The target is a bacterial integron gene cassette protein: MARIVGNIGVKNIRFTKDKIYFELKDGREIGAPLDWFPRLKNASPEERENYYLTANGTGVHWESLDEDISIKYLLREQFCLLDATTERLKA

The starting binder is a nanobody, numbered sequentially along its chain: QVQLVESGGGLVQAGGSLRLSCGASGTLSNLLLMGWYRQASGKQRELVASINFKGSVWYADSVKGRFTISRDNAKNTVYLQMNSLKPEDTAVYYCKADLDVGGDAVEYWGQGTQVTVSS

Predicted starting complex, target first:
Amino acid sequence: MARIVGNIGVKNIRFTKDKIYFELKDGREIGAPLDWFPRLKNASPEERENYYLTANGTGVHWESLDEDISIKYLLREQFCLLDATTERLKA
Amino acid sequence: QVQLVESGGGLVQAGGSLRLSCGASGTLSNLLLMGWYRQASGKQRELVASINFKGSVWYADSVKGRFTISRDNAKNTVYLQMNSLKPEDTAVYYCKADLDVGGDAVEYWGQGTQVTVSS
């Protein structure tokens, strides 16, 4: 698993029609498809705001939806995709 | 260690009002969320209302417009104002607080207060 660098704690969360974005304390913003999280996709604005941070800011828990998202997991998926792309370019 | 104590429950006629209070003993440092759950006889406990660390509130559809959650940060107290009460609101009401303890969310529960709404 690739090493994660920087302060990946969540500073802010925003939604678009089809994505959720996490603004991190180190200035990065990472997105994920809402299709991965059907309870959040179908949630009201009030339900989407009913959250708190866990794991020293690297996790998010939505109380009324009982949904949890890990920033470390999202970044690990990005690194895995990047590694696959790099191998194809070398070929 | 945090202890939560609910108060304000009782017997009330339909259409009436009650105000529940949840006071905390000890420090509520790093409060993540406070909420009210209820459990009617023979049913699972359900979230009724919550207020998170940013002050954002959420209500179950069954109580929206009738119940109001609020928090007094100086007193470490959360309130549930219950108006236009109905017999189906009859339940034991529990206060919950989630605190950030060493990077983990740790939940604390009160012992509950009975609310009975007569027709």

All structures and binding changes here come from computation on predicted interfaces, and none is measured.

Leu32→Ala shortens a CDR1 side chain that rests against target Tyr52. The mutant is predicted to lose much of the affinity of its parent, the best design so far. It has no reliable docking position, perhaps because the tyrosine loses nonpolar cover.

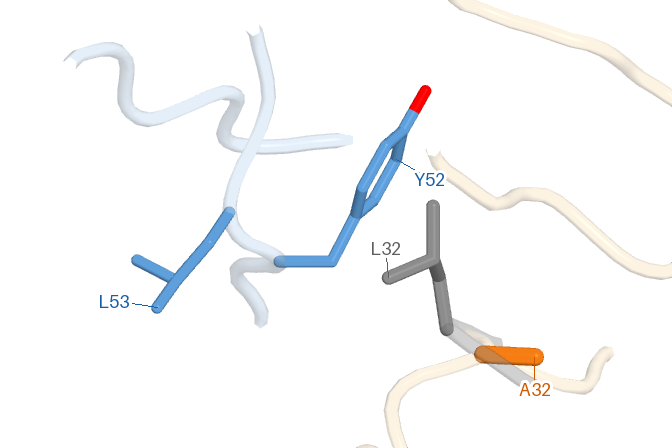
Leu32→Ala beside target Tyr52 and Leu53, with the old side chain gray, the new one orange and target residues blue. Dashes in these pictures mark polar contacts in a single prediction; the discussion ignores those that don't recur across predictions.

Ala105→Tyr enlarges a CDR3 residue that also touches target Tyr52. This leaves the binder's predicted hold far looser than the parent's. No convincing complex forms, and the ring may be too bulky here.

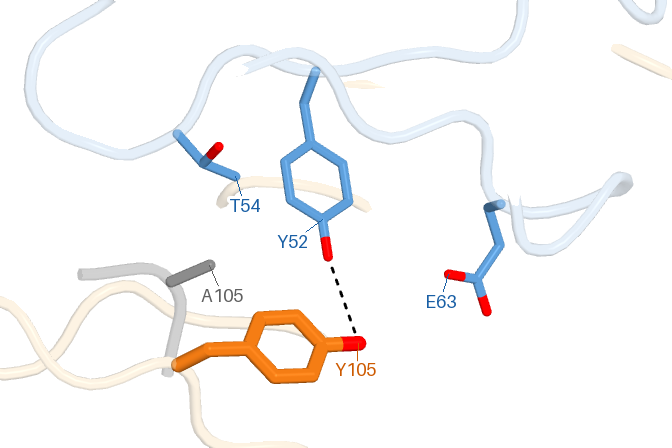
Ala105→Tyr with target Tyr52, Thr54 and Glu63.

Phe53→Asp replaces a CDR2 ring lying against target Tyr51 and Tyr52. Carrying it, the binder forms a modelled interaction that roughly matches the parent's. The aspartate makes no lasting contact, so the ring seems dispensable in this setting. Phenylalanine stays.

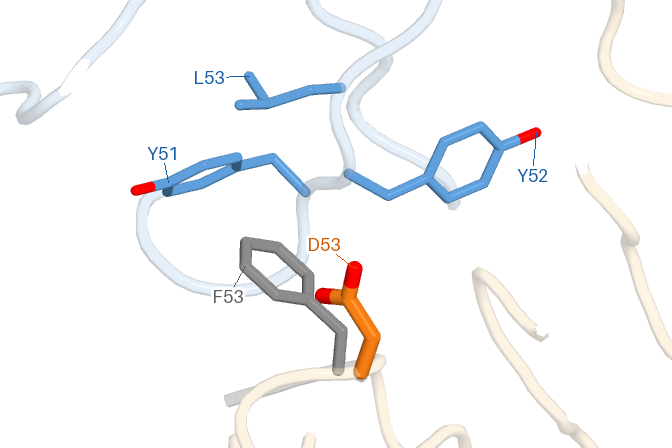
Phe53→Asp with target Tyr51, Tyr52 and Leu53.

Asp98→Arg reverses a CDR3 charge that sits against target Tyr52 and near the similarly charged Glu63. The substitution is predicted to preserve binding at about the parent's level. Arginine touches Tyr52 and hydrogen-bonds to it, but the cost of ordering a long side chain may offset any gain. It is not adopted.

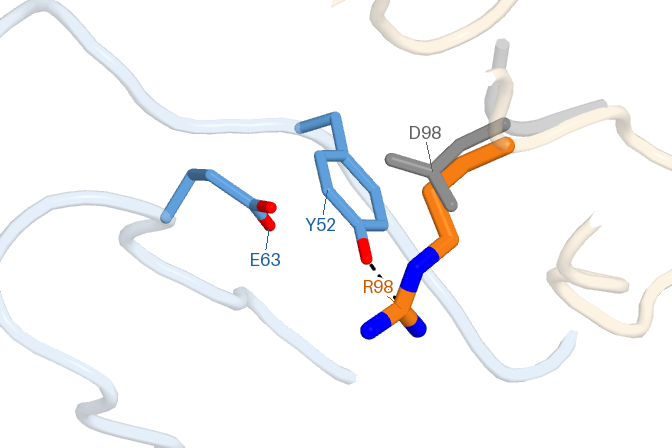
Asp98→Arg with target Tyr52 and Glu63.

Lys96→Arg alters the CDR3 residue that forms a salt bridge with target Glu63. In the model, this looks like a major downgrade. The binder finds no settled position despite keeping the charge, which suggests that the broader guanidinium group fits poorly.

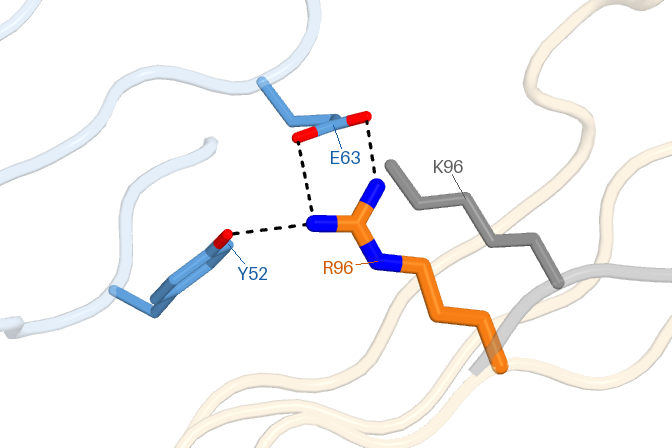
Lys96→Arg with target Tyr52 and Glu63.

Asp98→Pro again removes the acid beside target Tyr52 and Glu63. This mutant is expected to gain affinity, and it becomes the parent. Proline lies against Tyr52, while binder Ala105 loses contact with that ring. Charge relief may help, but arginine offered that too, so proline's compactness or rigidity probably contributes.

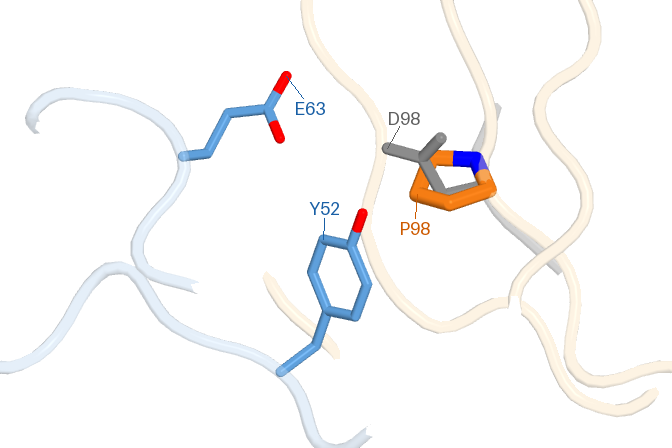
Asp98→Pro with target Tyr52 and Glu63.

Lys54→Trp replaces a CDR2 residue that makes a salt bridge to target Glu49 and a hydrogen bond to Tyr51. It leaves the computed hold much looser. No credible binding mode remains, plausibly because an uncharged indole cannot replace the amine's polar contacts.

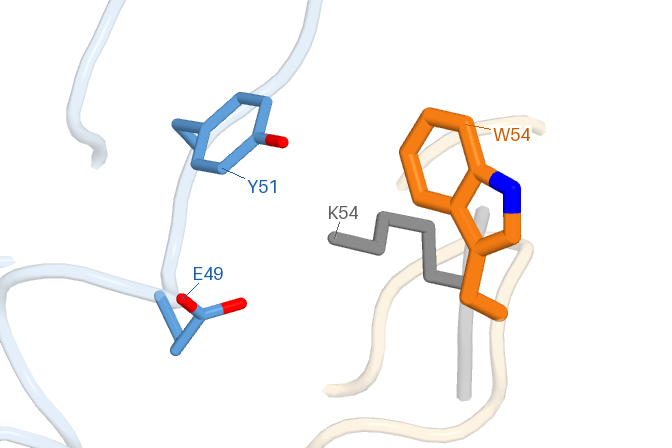
Lys54→Trp laid onto the parent's pose, with target Glu49 and Tyr51.

Val57→Leu and Trp58→Tyr in CDR2 come with Pro98→His and Glu107→Ala in CDR3. In the parent, Val57 grazes target Glu46, and Trp58 lies across Glu46, Glu47, Asn50 and Ser64. Pro98 rests on target Tyr52, which Glu107 only brushes. Carrying all four, the binder forms a stronger predicted interaction and becomes the parent.

Leu57 still grazes Glu46, Tyr58 keeps the tryptophan's partners except Glu46, and Ala107 has no stable contact. His98 both touches and hydrogen-bonds to Tyr52, and binder Ala105 returns to that ring. Better enclosure of the tyrosine may help, but no single substitution can be credited.

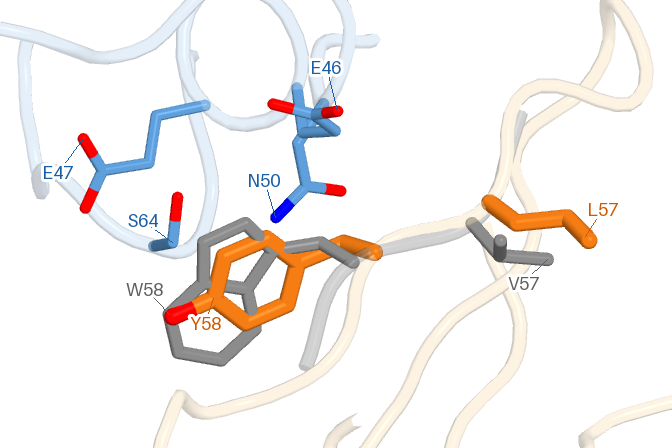
Trp58→Tyr and Val57→Leu with target Glu46, Glu47, Asn50 and Ser64.

Asn52→His, Phe53→Ile and Lys54→Val rewrite a stretch of CDR2. Binder Asn52 hydrogen-bonds to the backbone of target Glu49 and Tyr51, Phe53 meets both target tyrosines, and Lys54 engages Glu49 and Tyr51. Together, the substitutions are predicted to loosen binding sharply. The mutant does not dock reliably, probably because several neighboring anchors go at once.

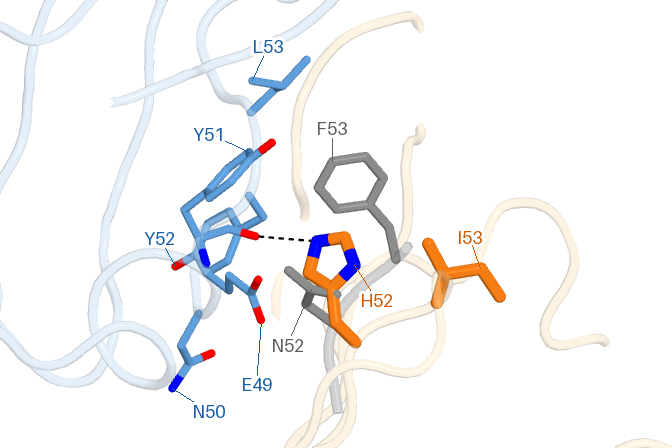
Asn52→His and Phe53→Ile with target Glu49 through Leu53.

Asn52→Phe changes only the binder amide that bonds to the backbone of target Glu49 and Tyr51. By computation, it looks like a severe downgrade. No dependable complex emerges, consistent with a large ring crowding backbone groups to which it cannot hydrogen-bond.

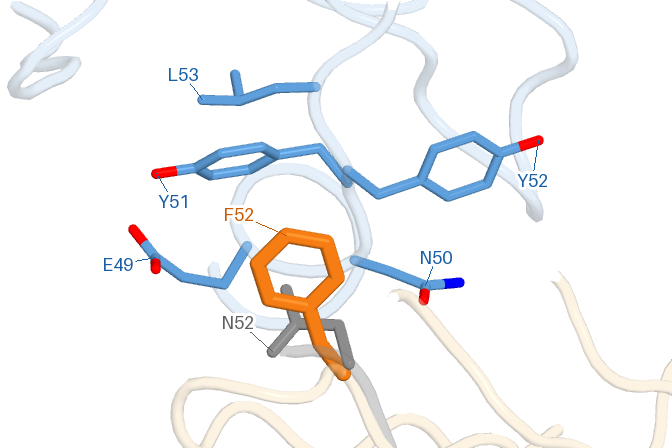
Asn52→Phe laid onto the parent's pose, with target Glu49 through Leu53.

Leu32→Ala and Met34→Ile in CDR1 are combined with Gly102→Asn in CDR3. Of the old residues, only Leu32 steadily touches the target, at Tyr52. The mutant is predicted to gain affinity, and all three are carried forward.

Ala32 still reaches Tyr52, Ile34 has no regular target contact, and Asn102 skims target Asn56. Binder Asp104 gains a hydrogen bond to the backbone of target Ala55, which may steady CDR3. Leu32→Ala fared badly alone in the starting design, so its effect apparently depends on its companions or on the substitutions adopted since.

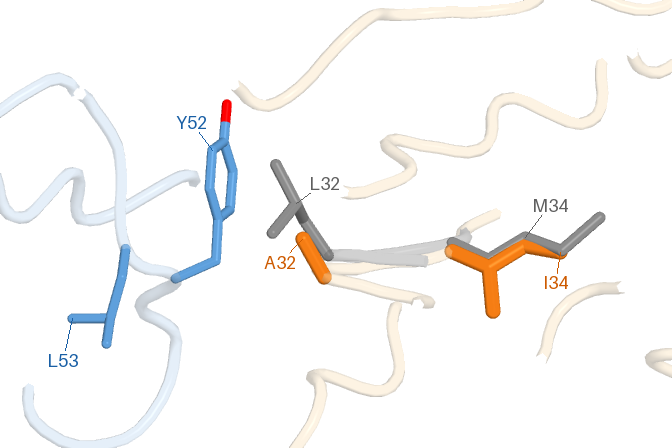
Leu32→Ala and Met34→Ile with target Tyr52 and Leu53.

Phe53→Thr, His98→Ile and Gly103→Ser change the ring against target Tyr51 and Tyr52, a hydrogen-bond partner of Tyr52, and a CDR3 glycine that pairs backbone to backbone with target Ala55 and Asn56. They leave the modelled hold far looser.

Thr53 falls out of contact, Ile98 touches Tyr52 without a hydrogen bond, and Ser103 only grazes the target loop. Binder Lys54 now leans on Tyr51, but Asp104 and Ala105 lose their contacts. The loss of CDR3 hydrogen bonds is a plausible cause, though Thr53 may share the blame.

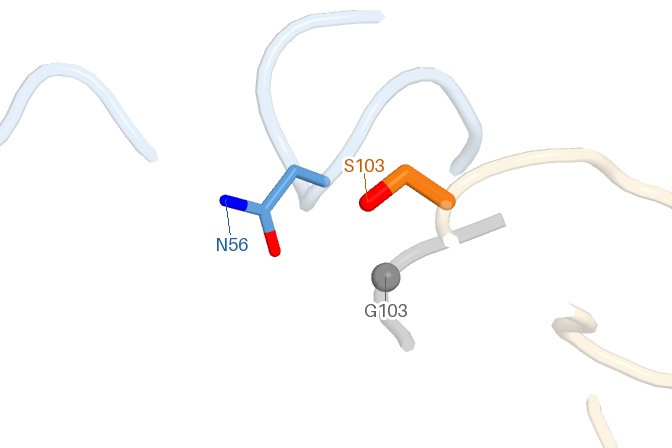
Gly103→Ser with target Asn56.

Phe53→Tyr comes with Asn102→Ser, Asp104→Gly and Ala105→Tyr. The old residues respectively meet the two target tyrosines, skim Asn56, bond to the Ala55 backbone and touch Tyr52. Carrying this set, the binder forms a much weaker predicted interaction.

Tyr53 keeps both tyrosines and adds target Leu53, and binder Lys64 gains a salt bridge to target Glu46. However, Ser102 and Gly104 disengage, Tyr105 contacts target Thr54 instead of Tyr52, and Gly103 loses its backbone bonds. CDR3 appears displaced, in keeping with the poor result for Ala105→Tyr alone.

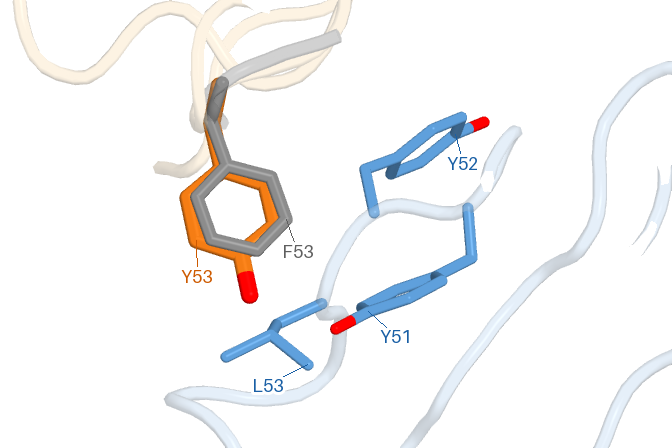
Phe53→Tyr with target Tyr51, Tyr52 and Leu53.

Phe53→Val puts a small, branched side chain in place of the ring against target Tyr51 and Tyr52. It is predicted to loosen binding greatly. Valine makes no lasting contact, and binder Asp104 loses its bond to target Ala55. Aspartate also gave up the ring contacts, at no clear cost in an earlier parent, so lost packing is an incomplete explanation. Branching near the backbone or the changed background may matter.

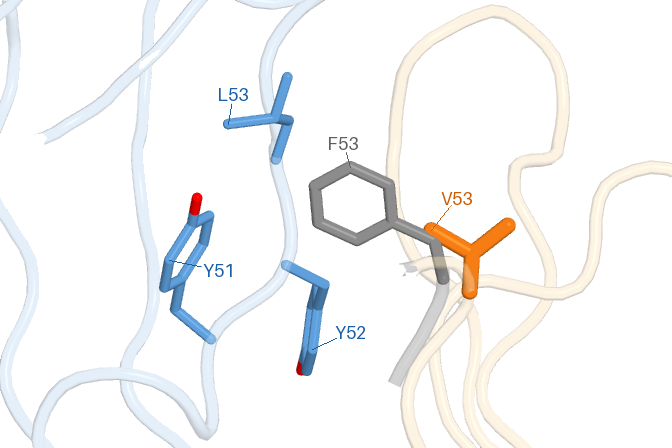
Phe53→Val with target Tyr51, Tyr52 and Leu53.

Asn52→Lys, Lys54→Gln and Ala105→Met replace the two CDR2 partners of target Glu49 and Tyr51, along with the small CDR3 residue against Tyr52. In the model, this looks like a steep downgrade. No trustworthy pose results. Disrupted polar contacts and crowding at the tyrosine are both possible, and cannot be separated.

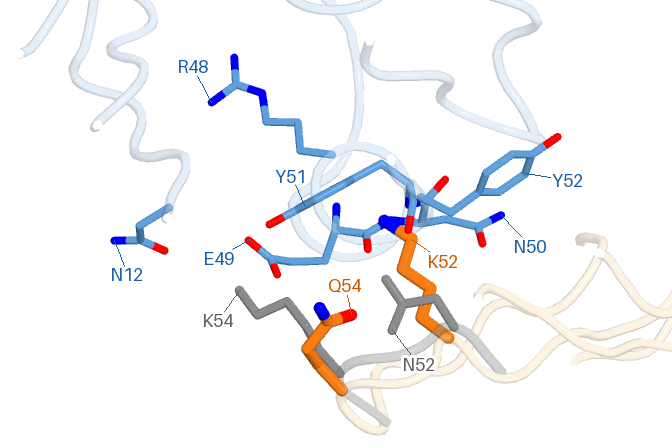
Asn52→Lys and Lys54→Gln laid onto the parent's pose, with target residues including Glu49, Tyr51 and Tyr52.

Gly103→Ala adds a methyl group where CDR3 pairs with the backbone of target Ala55 and Asn56. The mutant is expected to keep roughly the parent's affinity. Alanine retains the Asn56 bond and nestles against that residue, perhaps compensating as both it and binder Asp104 lose their bonds to Ala55. Glycine is retained.

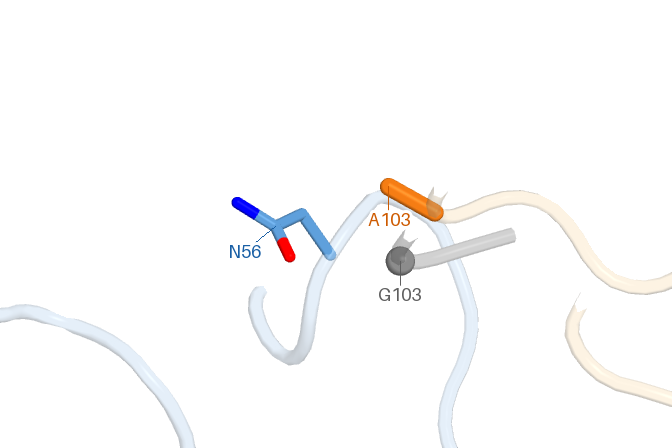
Gly103→Ala with target Asn56.

Ser50→Pro, Lys54→Arg, Tyr58→Ala and Gly103→Arg alter four points of contact. Binder Ser50 hydrogen-bonds to target Asn50, Lys54 engages Glu49 and Tyr51, Tyr58 covers Glu47, Asn50 and Ser64, and Gly103 pairs with Ala55 and Asn56. The combination leaves the predicted hold far looser. The binder has no well-defined placement. Proline cannot supply serine's hydroxyl and alanine removes a broad surface, but the damage cannot be assigned to any one substitution.

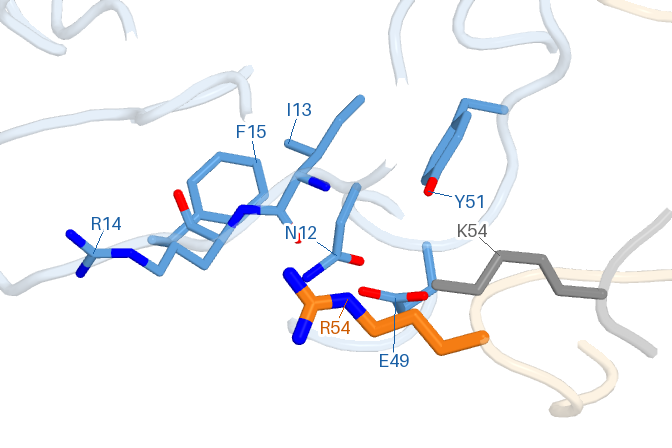
Lys54→Arg laid onto the parent's pose, with target residues including Glu49 and Tyr51.

The best design overall carries Leu32→Ala, Met34→Ile, Val57→Leu, Trp58→Tyr, Asp98→His, Gly102→Asn and Glu107→Ala. It is predicted to bind far better than the starting nanobody, with moderate confidence in the modelled interface.

Its sequence is: QVQLVESGGGLVQAGGSLRLSCGASGTLSNLALIGWYRQASGKQRELVASINFKGSLYYADSVKGRFTISRDNAKNTVYLQMNSLKPEDTAVYYCKAHLDVNGDAVAYWGQGTQVTVSS

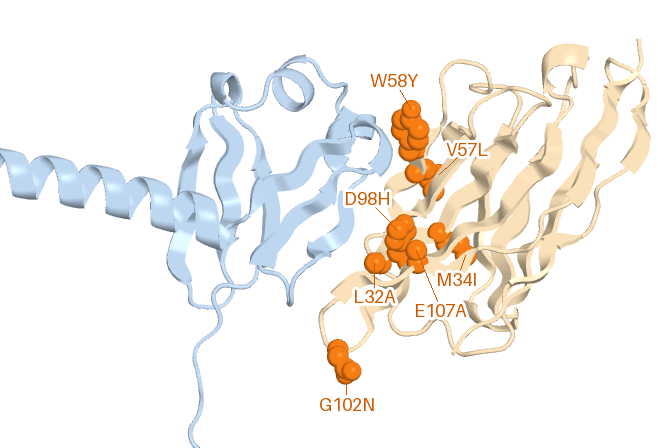
The final complex, with the target pale blue, the binder pale orange and side chains that differ from the start shown as orange spheres.

The predictions favor a binder that surrounds target Tyr52, an exposed strand residue, with Ala32, Leu33, Phe53, His98 and Ala105. Position 105 does best kept small. At 98, the better designs have an uncharged ring, proline or histidine, in place of the acid near target Glu63. Phenylalanine is the safest choice at 53, where valine is costly even though aspartate was tolerated earlier. Alanine at 32 is supported only in its final context.

Around that center, the models favor specific polar partners. Binder Asn52 supplies an amide for the backbone of target Glu49 and Tyr51, and Lys54 and Lys96 pair with the helical Glu49 and Glu63. Every mutant altering one of these three fares much worse, even the conservative Lys96→Arg. Binder Ser50 bonds to target Asn50, while the untested framework residues Tyr37 and Leu47 meet Glu63 and Ser64.

At the edges, the favored designs keep an aromatic residue at binder position 58, over target Glu47, Asn50 and Ser64. They also keep glycine or alanine at 103, letting CDR3 pair with the target's Ala55–Asn56 loop. The predictions argue against bulk at binder positions 52, 54 and 105, and against changes that pull CDR3 away from that loop.